# Tuning an antibody Fv against the PpiC domain of PrsA

The target was the PpiC domain of foldase protein PrsA from Streptococcus agalactiae serotype V.

Target sequence: TPETSVQVIKLDAEDKAKSVLKDVKADGADFAKIAKEKTTATDKKVEYKFDSAGTTLPKEVMSAAFKLDKNGVSDVVSTVDSTTYKTSYYIIKVTD

Starting Fv, with each chain numbered sequentially: VH: EVQLQQSGPELVKPGASVKMSCKASGYKANINEMNWVKQSHGKSLEWIGRIISRFDMVFYNQKFKGKATLTVDKSSRTAHMELRSLTSADSALYFCVRHDDDSNDDYDYWGQGTTVTVSS VL: DILLTQSPAILSVSPGERVSFSCRASQSVGNVLHWYQQRTNGSPRLVIKYASTLQSGIPSRFSGSGSGTDFTLSINSVESEDIADYYCQQDRMGPVTFGGGTKLEIK

Co-folded model of the target and the binder:
């Protein structure tokens, strides 16, 4: 069964997300380390696989991941969280 | 800095509707998100709803579903709230509120309020 | 909906005294609890965000503490300009809710 593995950073502010995006796109950046440090996800989860992520990741995040090559890093993806009624911001890297 | 200018006071009869406005102005003003808050005689604050115009989504406090309708006119940077089937319980001060998500300066912006008085 | 209970309804203190405002949530809001000041005839003004972060332009005599369900706003030396109503607000879960407010009076 085809799977896509991704690393995801969730952020609660657009300017914070833009700042983190610059950090992860810098030469030599360690996406996983930055994600663990910066994510505002309640469970601090960074690693996802798509067949398991369909219940916890927004469809906009999954769609952005499908457009990336391996090791690709997305621009900031935003979506509305139906639990908090707030906009959340995501940065995705495809790892496999 | 963003400023929110609300429309003037409304004196209306029971059963009528009122539509009030909230216009955003200032440097880099936007209305991508707008909240509305009711303040009653006891000074209690109640959140009415949030419109997220970027995604064409509106979330209402259940208490105000059917009472309030939130819309946005993006071209004029103006948010609107319509209250229908007015009663004396709707007499209150109504604020529009925009949260700033700028990481350097996380300020709430509040309008000056629109007073609605429902006459008997 | 998350109920926020503020106590007491009225605090009456002398200038220079320390005062504390209580806000209790019916379920955990983490640190997503904000405090507002509203002077007579004014709009609410954000004082503390995320339980403890003092907002720019607010005097350092104001502080906030707490997490989860129990939160406190404190003024360590009350001044006459602090006469106002104070509200807590949670924004952890929709719908957004406010406490009933605490009125600060100066004797």
């Amino acid at each position: 069964t085809p799977e896509t593995s991704v690393q995801v950073i969730k952020l609660d502010a657009e300017d914070k997300a833009k700042s983190v995006l610059k950090d992860v796109k810098a030469d030599g950046a360690d996406f996983a380390k930055i994600a663990k440090e910066k994510t505002t996800a309640t469970d601090k989860k960074v690693e996802y696989k798509f067949d398991s992520a369909g219940t916890t990741l927004p469809k906009e995040v999954m769609s952005a991941a499908f457009k990336l090559d391996k090791n690709g890093v997305s621009d900031v993806v935003s979506t509305v969280d139906s639990t908090t009624y707030k906009t959340s911001y995501y940065i995705i890297k495809v790892t496999d | 800095e963003v400023q929110l200018q609300q429309s003037g006071p409304e004196l209306v009869k029971p059963g009528a509707s009122v539509k009030m406005s909230c216009k955003a102005s200032g440097y880099k003003a936007n209305i991508n998100e707008m909240n509305w808050v009711k303040q009653s005689h006891g000074k209690s604050l109640e959140w009415i709803g949030r419109i997220i115009s970027r995604f064409d989504m509106v979330f209402y406090n259940q208490k105000f579903k059917g009472k309030a309708t939130l819309t946005v006119d993006k071209s004029s940077r103006t948010a609107h709230m319509e209250l229908r089937s007015l009663t004396s319980a709707d007499s209150a001060l109504y604020f529009c509120v925009r949260h700033d998500d700028d990481s350097n300066d996380d300020y709430d912006y509040w309008g000056q309020g629109t007073t609605v008085t429902v006459s008997s | 909906d998350i109920l926020l209970t503020q106590s007491p309804a009225i605090l009456s203190v002398s200038p220079g005294e320390r005062v504390s405002f209580s806000c209790r949530a019916s379920q955990s809001v983490g640190n997503v609890l904000h405090w507002y000041q509203q002077r007579t005839n004014g709009s609410p003004r954000l004082v503390i965000k995320y339980a403890s972060t003092l907002q720019s332009g607010i005097p350092s005599r104001f502080s906030g503490s707490g997490s989860g369900t129990d939160f406190t706003l404190s003024i360590n030396s009350v001044e006459s300009e602090d006469i106002a109503d104070y509200y807590c607000q949670q924004d952890r879960m929709g719908p957004v809710t406010f406490g009933g407010g605490t009125k600060l009076e100066i004797k």

Every structure and binding effect here came from a prediction model, so treat them as informed guesses, not measurements.

## Step 1: Heavy-chain F59Y

Swapping in F59Y gave a weaker predicted binder than the starting design. In CDR-H2, F59 had rested against target V80, S82 and Y85. Tyrosine added only a hydroxyl, yet the model could not place the variant reliably, suggesting little tolerance for extra size or polarity there.

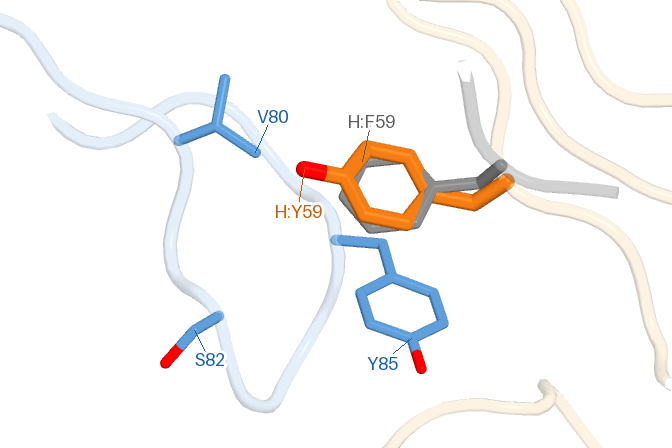
Heavy-chain F59Y beside target V80, S82 and Y85, with the old side chain gray, the new one orange and target residues blue. Only one of the repeated predictions is pictured each time, with dashes for its possible hydrogen bonds; only those that persist from model to model count as bonds in the text.

## Step 2: Heavy-chain R50F + heavy-chain S103Y + light-chain M93H

This binder was predicted to underperform the current lead, still the starting design. R50 had packed against target Y85 and hydrogen-bonded to its backbone, S103 had touched target D15 and made a backbone hydrogen bond there, and M93 had grazed target T83 and T84. No dependable pose emerged. Phenylalanine cannot supply arginine's hydrogen bond, though any of the three changes could have been responsible.

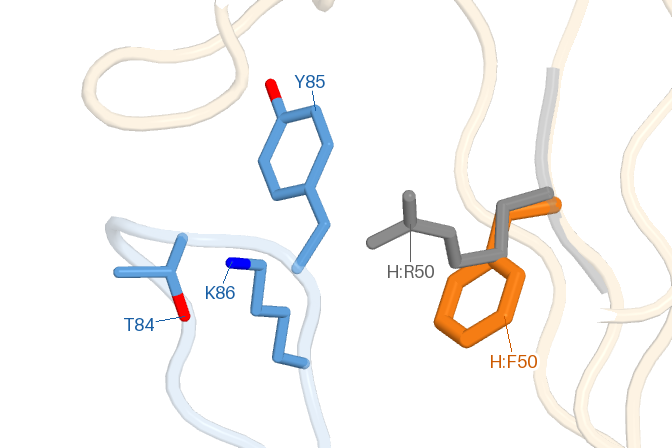
Heavy-chain R50F near target T84, Y85 and K86, overlaid on the earlier pose.

## Step 3: Heavy-chain F59L

All told, the F59L variant bound more weakly in the model. Its placement was uncertain. Leucine kept the position hydrophobic, so the V80/S82/Y85 patch on the target probably needed the flat ring as well.

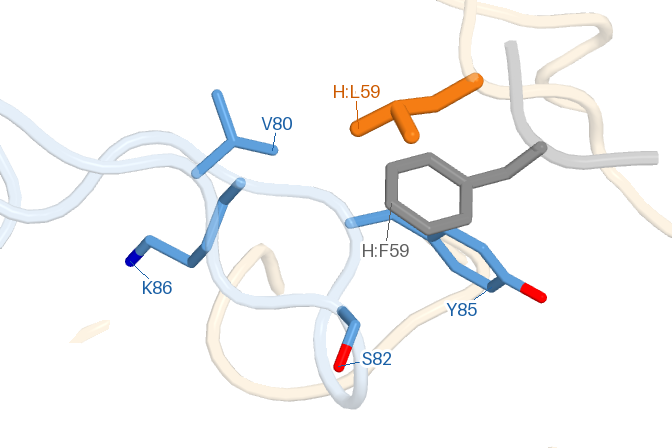
Heavy-chain F59L with target V80, S82, Y85 and K86.

## Step 4: Heavy-chain F55L

The takeaway for F55L was that predicted binding deteriorated. F55, also in CDR-H2, had lain along target strand residues S78, T79 and V80. The variant found no convincing pose, perhaps because a branched side chain covered that strand less well than a ring.

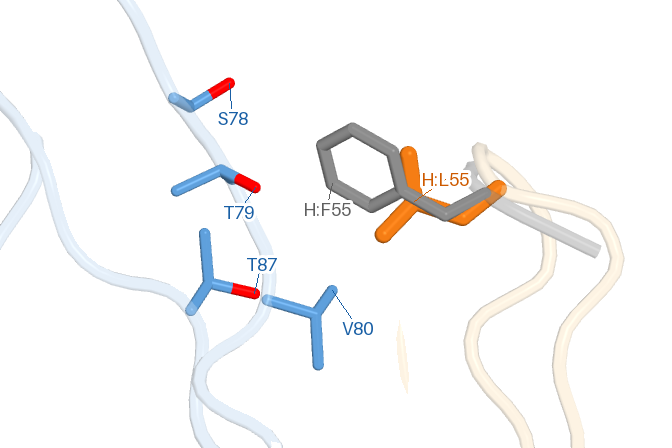
Heavy-chain F55L over target S78, T79, V80 and T87, overlaid on the earlier pose.

## Step 5: Heavy-chain F55H

With F55H swapped in, the Fv ended up a much stronger predicted binder and became the current lead. Histidine gave up the contact with target T79, kept packing against S78 and V80, and added a hydrogen bond to S78. Heavy-chain N32 also gained a hydrogen bond to target E14. A flat ring with polar nitrogens plausibly suited neighboring serine and valine better than either phenylalanine or leucine.

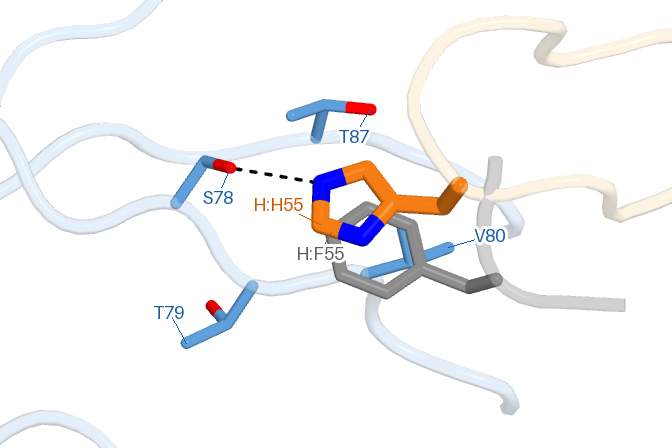
Heavy-chain F55H with target S78, T79, V80 and T87.

## Step 6: Heavy-chain R50W

The binder with R50W fell far below the current lead in predicted binding. The model could not settle on a pose. Arginine's long, flexible side chain had both packed against target Y85 and reached its backbone, a double job that rigid, bulky tryptophan probably could not manage.

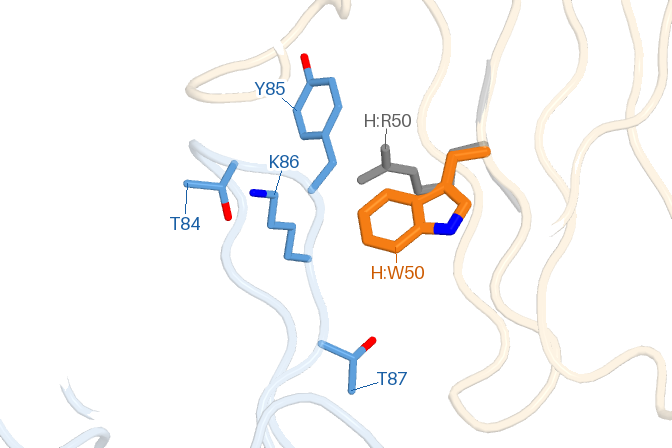
Heavy-chain R50W near target T84, Y85, K86 and T87, overlaid on the earlier pose.

## Step 7: Heavy-chain I52W + heavy-chain D102L + light-chain V32T

Overall, this variant was computed to bind far more weakly. I52 had packed against target V80, while D102 had only brushed target A13 and K16, and V32 had skimmed target K86. Crowding by tryptophan was a reasonable suspect, but without a trustworthy pose or separate variants, the cause stayed open.

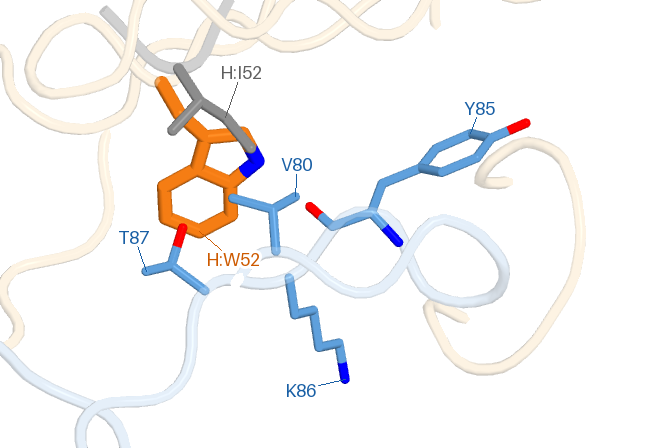
Heavy-chain I52W near target V80, Y85, K86 and T87, overlaid on the earlier pose.

## Step 8: Heavy-chain K28N + F59N + D105S

The verdict on this trio was a sharp drop in predicted binding. K28 had hardly reached target D15, and D105 had no steady contact. The variant's position was unresolved. Replacing F59's ring with small, polar asparagine looked the likeliest cause, consistent with steps 1 and 3, although it was not isolated.

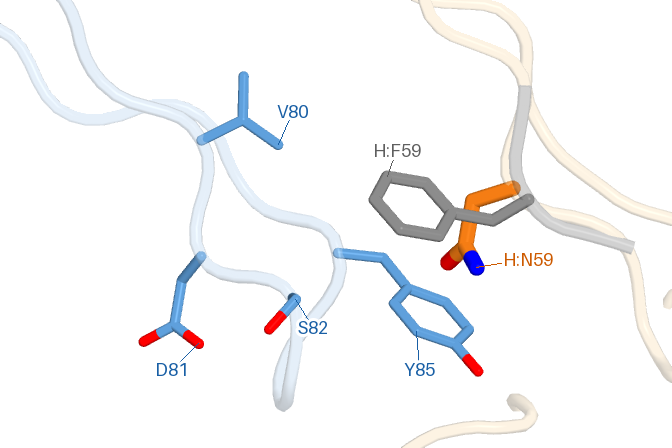
Heavy-chain F59N near target V80, D81, S82 and Y85, overlaid on the earlier pose.

## Step 9: Heavy-chain I52R + heavy-chain F59W + light-chain R92P

Swapping these in left a much weaker predicted binder. Again, no reliable pose emerged. Both heavy-chain residues that had packed against target V80 grew larger, and one became charged. Light-chain R92 had only grazed target T84, but proline could have reshaped CDR-L3. Any of these might have hurt.

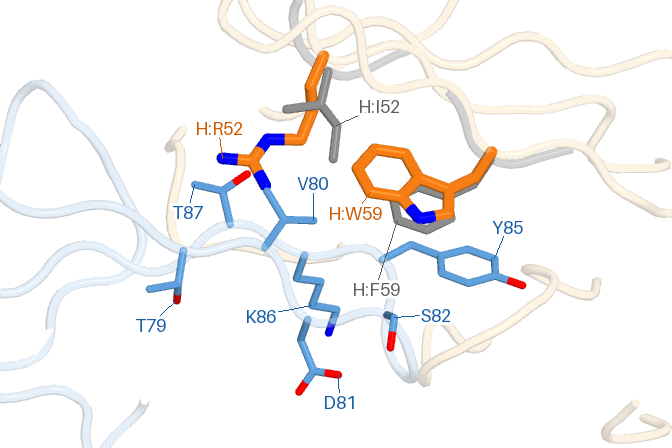
Heavy-chain I52R and F59W near target V80, S82, Y85 and their neighbors, overlaid on the earlier pose.

## Step 10: Heavy-chain I52N + R54K + D102E

This binder underperformed the current lead in the prediction. N52 still packed against target V80 and added a hydrogen bond to T87, while K54 preserved the salt bridge R54 had been making with target E14. The longer E102, however, put negative charge near target E14 and D15.

Elsewhere on the heavy chain, R50 gained a hydrogen bond to the target's T84 backbone, D101 gained bonds to target Y89 and the E14 backbone, and N32 lost its bond to E14. Charge repulsion, or a polar residue against V80, may have outweighed the new bonds.

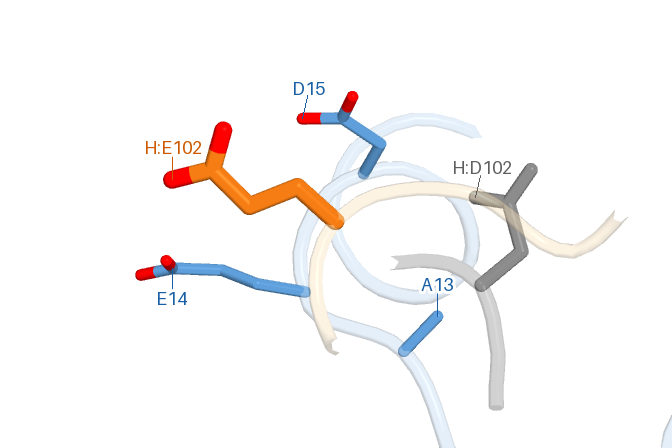
Heavy-chain D102E near target A13, E14 and D15, with the old binder overlaid on the new pose.

## Step 11: Heavy-chain R54D

All told, the R54D variant bound about the same in the model, and the current lead stayed. Aspartate made no steady contact, so the salt bridge to target E14 disappeared, as did heavy-chain N32's hydrogen bond to it. Both were apparently dispensable, as solvent-exposed polar contacts often are.

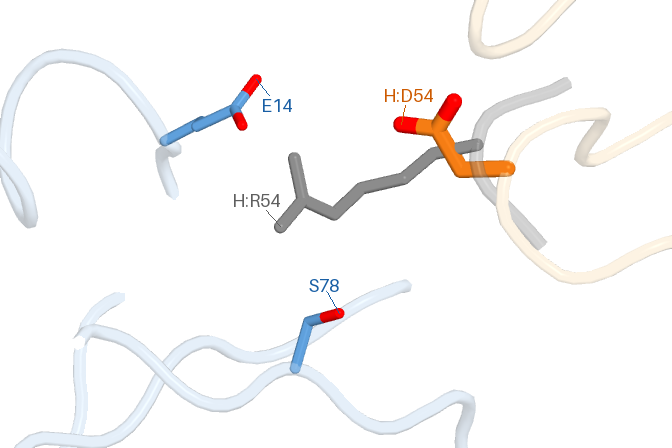
Heavy-chain R54D with target E14 and S78.

## Step 12: Heavy-chain E33H

The takeaway for E33H was improved predicted binding, and it joined F55H in the current lead. In CDR-H1, glutamate had made no lasting contact, whereas histidine hydrogen-bonded to target T87. Heavy-chain D105 also picked up packing against target K86. The gain plausibly came from giving the threonine a partner while shedding an unused charge.

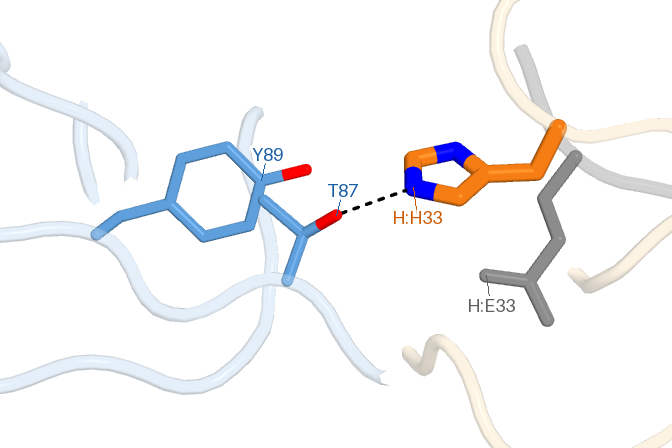
Heavy-chain E33H with target T87 and Y89.

## Step 13: Heavy-chain I31V + R54D + M57I

With these swapped in, the Fv became a stronger predicted binder, and all three were carried forward. Position 31 had no steady contact before or after. I57 packed against target V80 as methionine had, and D54 traded the salt bridge for an unfavorable approach to target E14. Heavy-chain D101 no longer sat near the like charge of target D15, while heavy-chain N104 lost hydrogen bonds to the backbones of target D12 and T87.

These contacts did not clearly explain the gain. R54D alone had been neutral on the previous lead, so stiffer packing by isoleucine or relief around D15 might have contributed.

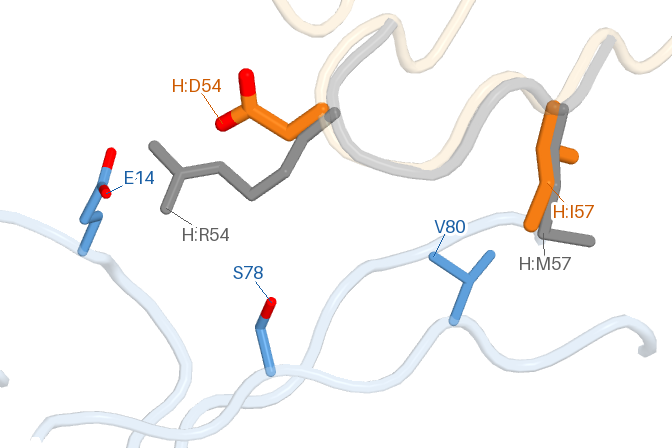
Heavy-chain R54D and M57I with target E14, S78 and V80.

## Step 14: Heavy-chain D105N

The binder with D105N roughly matched the current lead in predicted binding and was not kept. By then this CDR-H3 position made no steady contact as either residue, which probably explained why its charge mattered little.

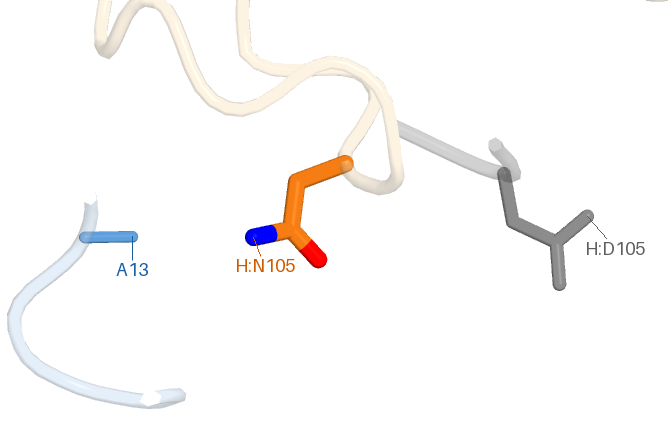
Heavy-chain D105N with target A13, the old binder overlaid on the new pose.

## Step 15: Heavy-chain I52M + heavy-chain F59V + light-chain D91S

Altogether, this variant was expected to bind far more weakly. The model could not dock it with confidence. The changes disturbed I52's packing against target V80, removed F59's ring, and altered D91, which had made a backbone hydrogen bond with target K86. Losing the ring fitted earlier results, but the effects could not be separated.

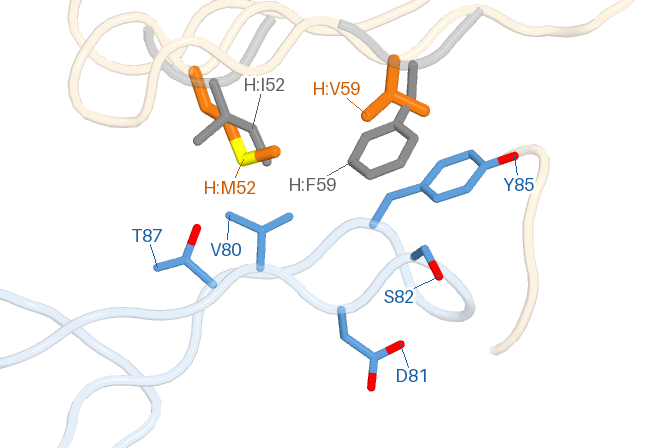
Heavy-chain F59V and I52M near target V80, D81, S82, Y85 and T87, overlaid on the earlier pose.

## Step 16: Heavy-chain I52P

The bottom line for I52P was a steep fall in predicted binding. Proline lost the packing against target V80 and only skimmed T87, and heavy-chain H33 lost its hydrogen bond to T87. Proline probably lacked the reach and may also have distorted CDR-H2.

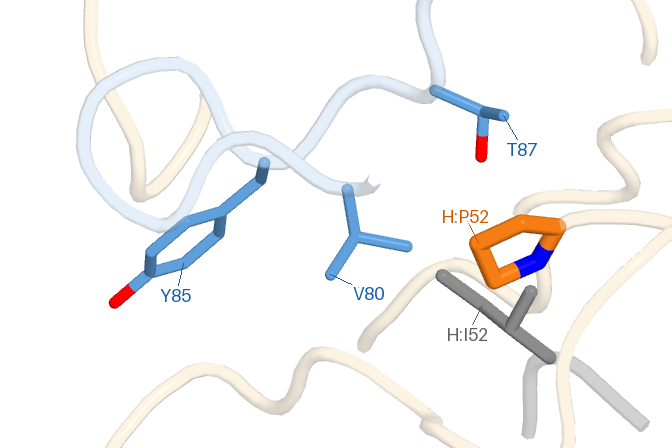
Heavy-chain I52P with target V80, Y85 and T87.

## What this target wants from a binder

The best design came from step 13 and carried heavy-chain I31V + E33H + R54D + F55H + M57I. Its predicted binding was far better than the starting design's, with moderate confidence in the modelled interface.

Final sequence: VH: EVQLQQSGPELVKPGASVKMSCKASGYKANVNHMNWVKQSHGKSLEWIGRIISDHDIVFYNQKFKGKATLTVDKSSRTAHMELRSLTSADSALYFCVRHDDDSNDDYDYWGQGTTVTVSS VL: DILLTQSPAILSVSPGERVSFSCRASQSVGNVLHWYQQRTNGSPRLVIKYASTLQSGIPSRFSGSGSGTDFTLSINSVESEDIADYYCQQDRMGPVTFGGGTKLEIK

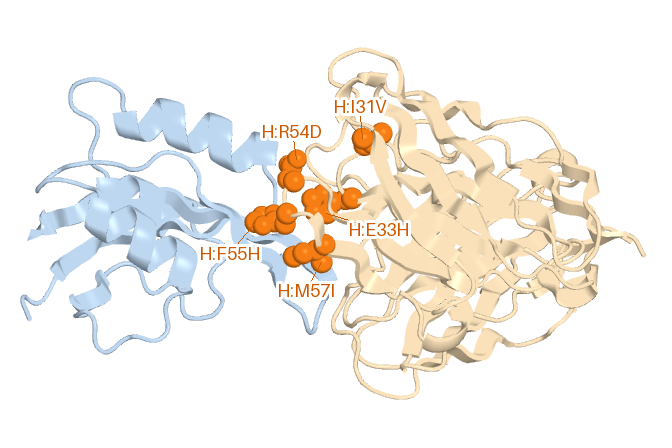
The final complex, with the target pale blue, the binder pale orange and side chains that differ from the start as orange spheres.

The predictions favored hydrophobic packing around target V80 and Y85. Heavy-chain I52, I57, H55 and F59 gathered around V80, while heavy-chain W47 and F59 met Y85 and R50 bonded to its backbone. Histidines at heavy-chain 55 and 33 supplied hydrogen bonds to target S78 and T87, and each improved predicted binding as a single change. Light-chain D91 and G94 added backbone hydrogen bonds with target K86 and T83, with light-chain M93 packing against T83, though none was tested alone.

On the heavy chain, the predictions favored keeping F59, R50 and I52, since every variant replacing one fared worse, often alongside other changes. Charge at 54 and 105 mattered little. The things to avoid were aromatics at 50, proline at 52, leucine at 55, even close relatives of phenylalanine at 59 and, more tentatively, a longer acidic side chain at 102 reaching toward target E14 and D15.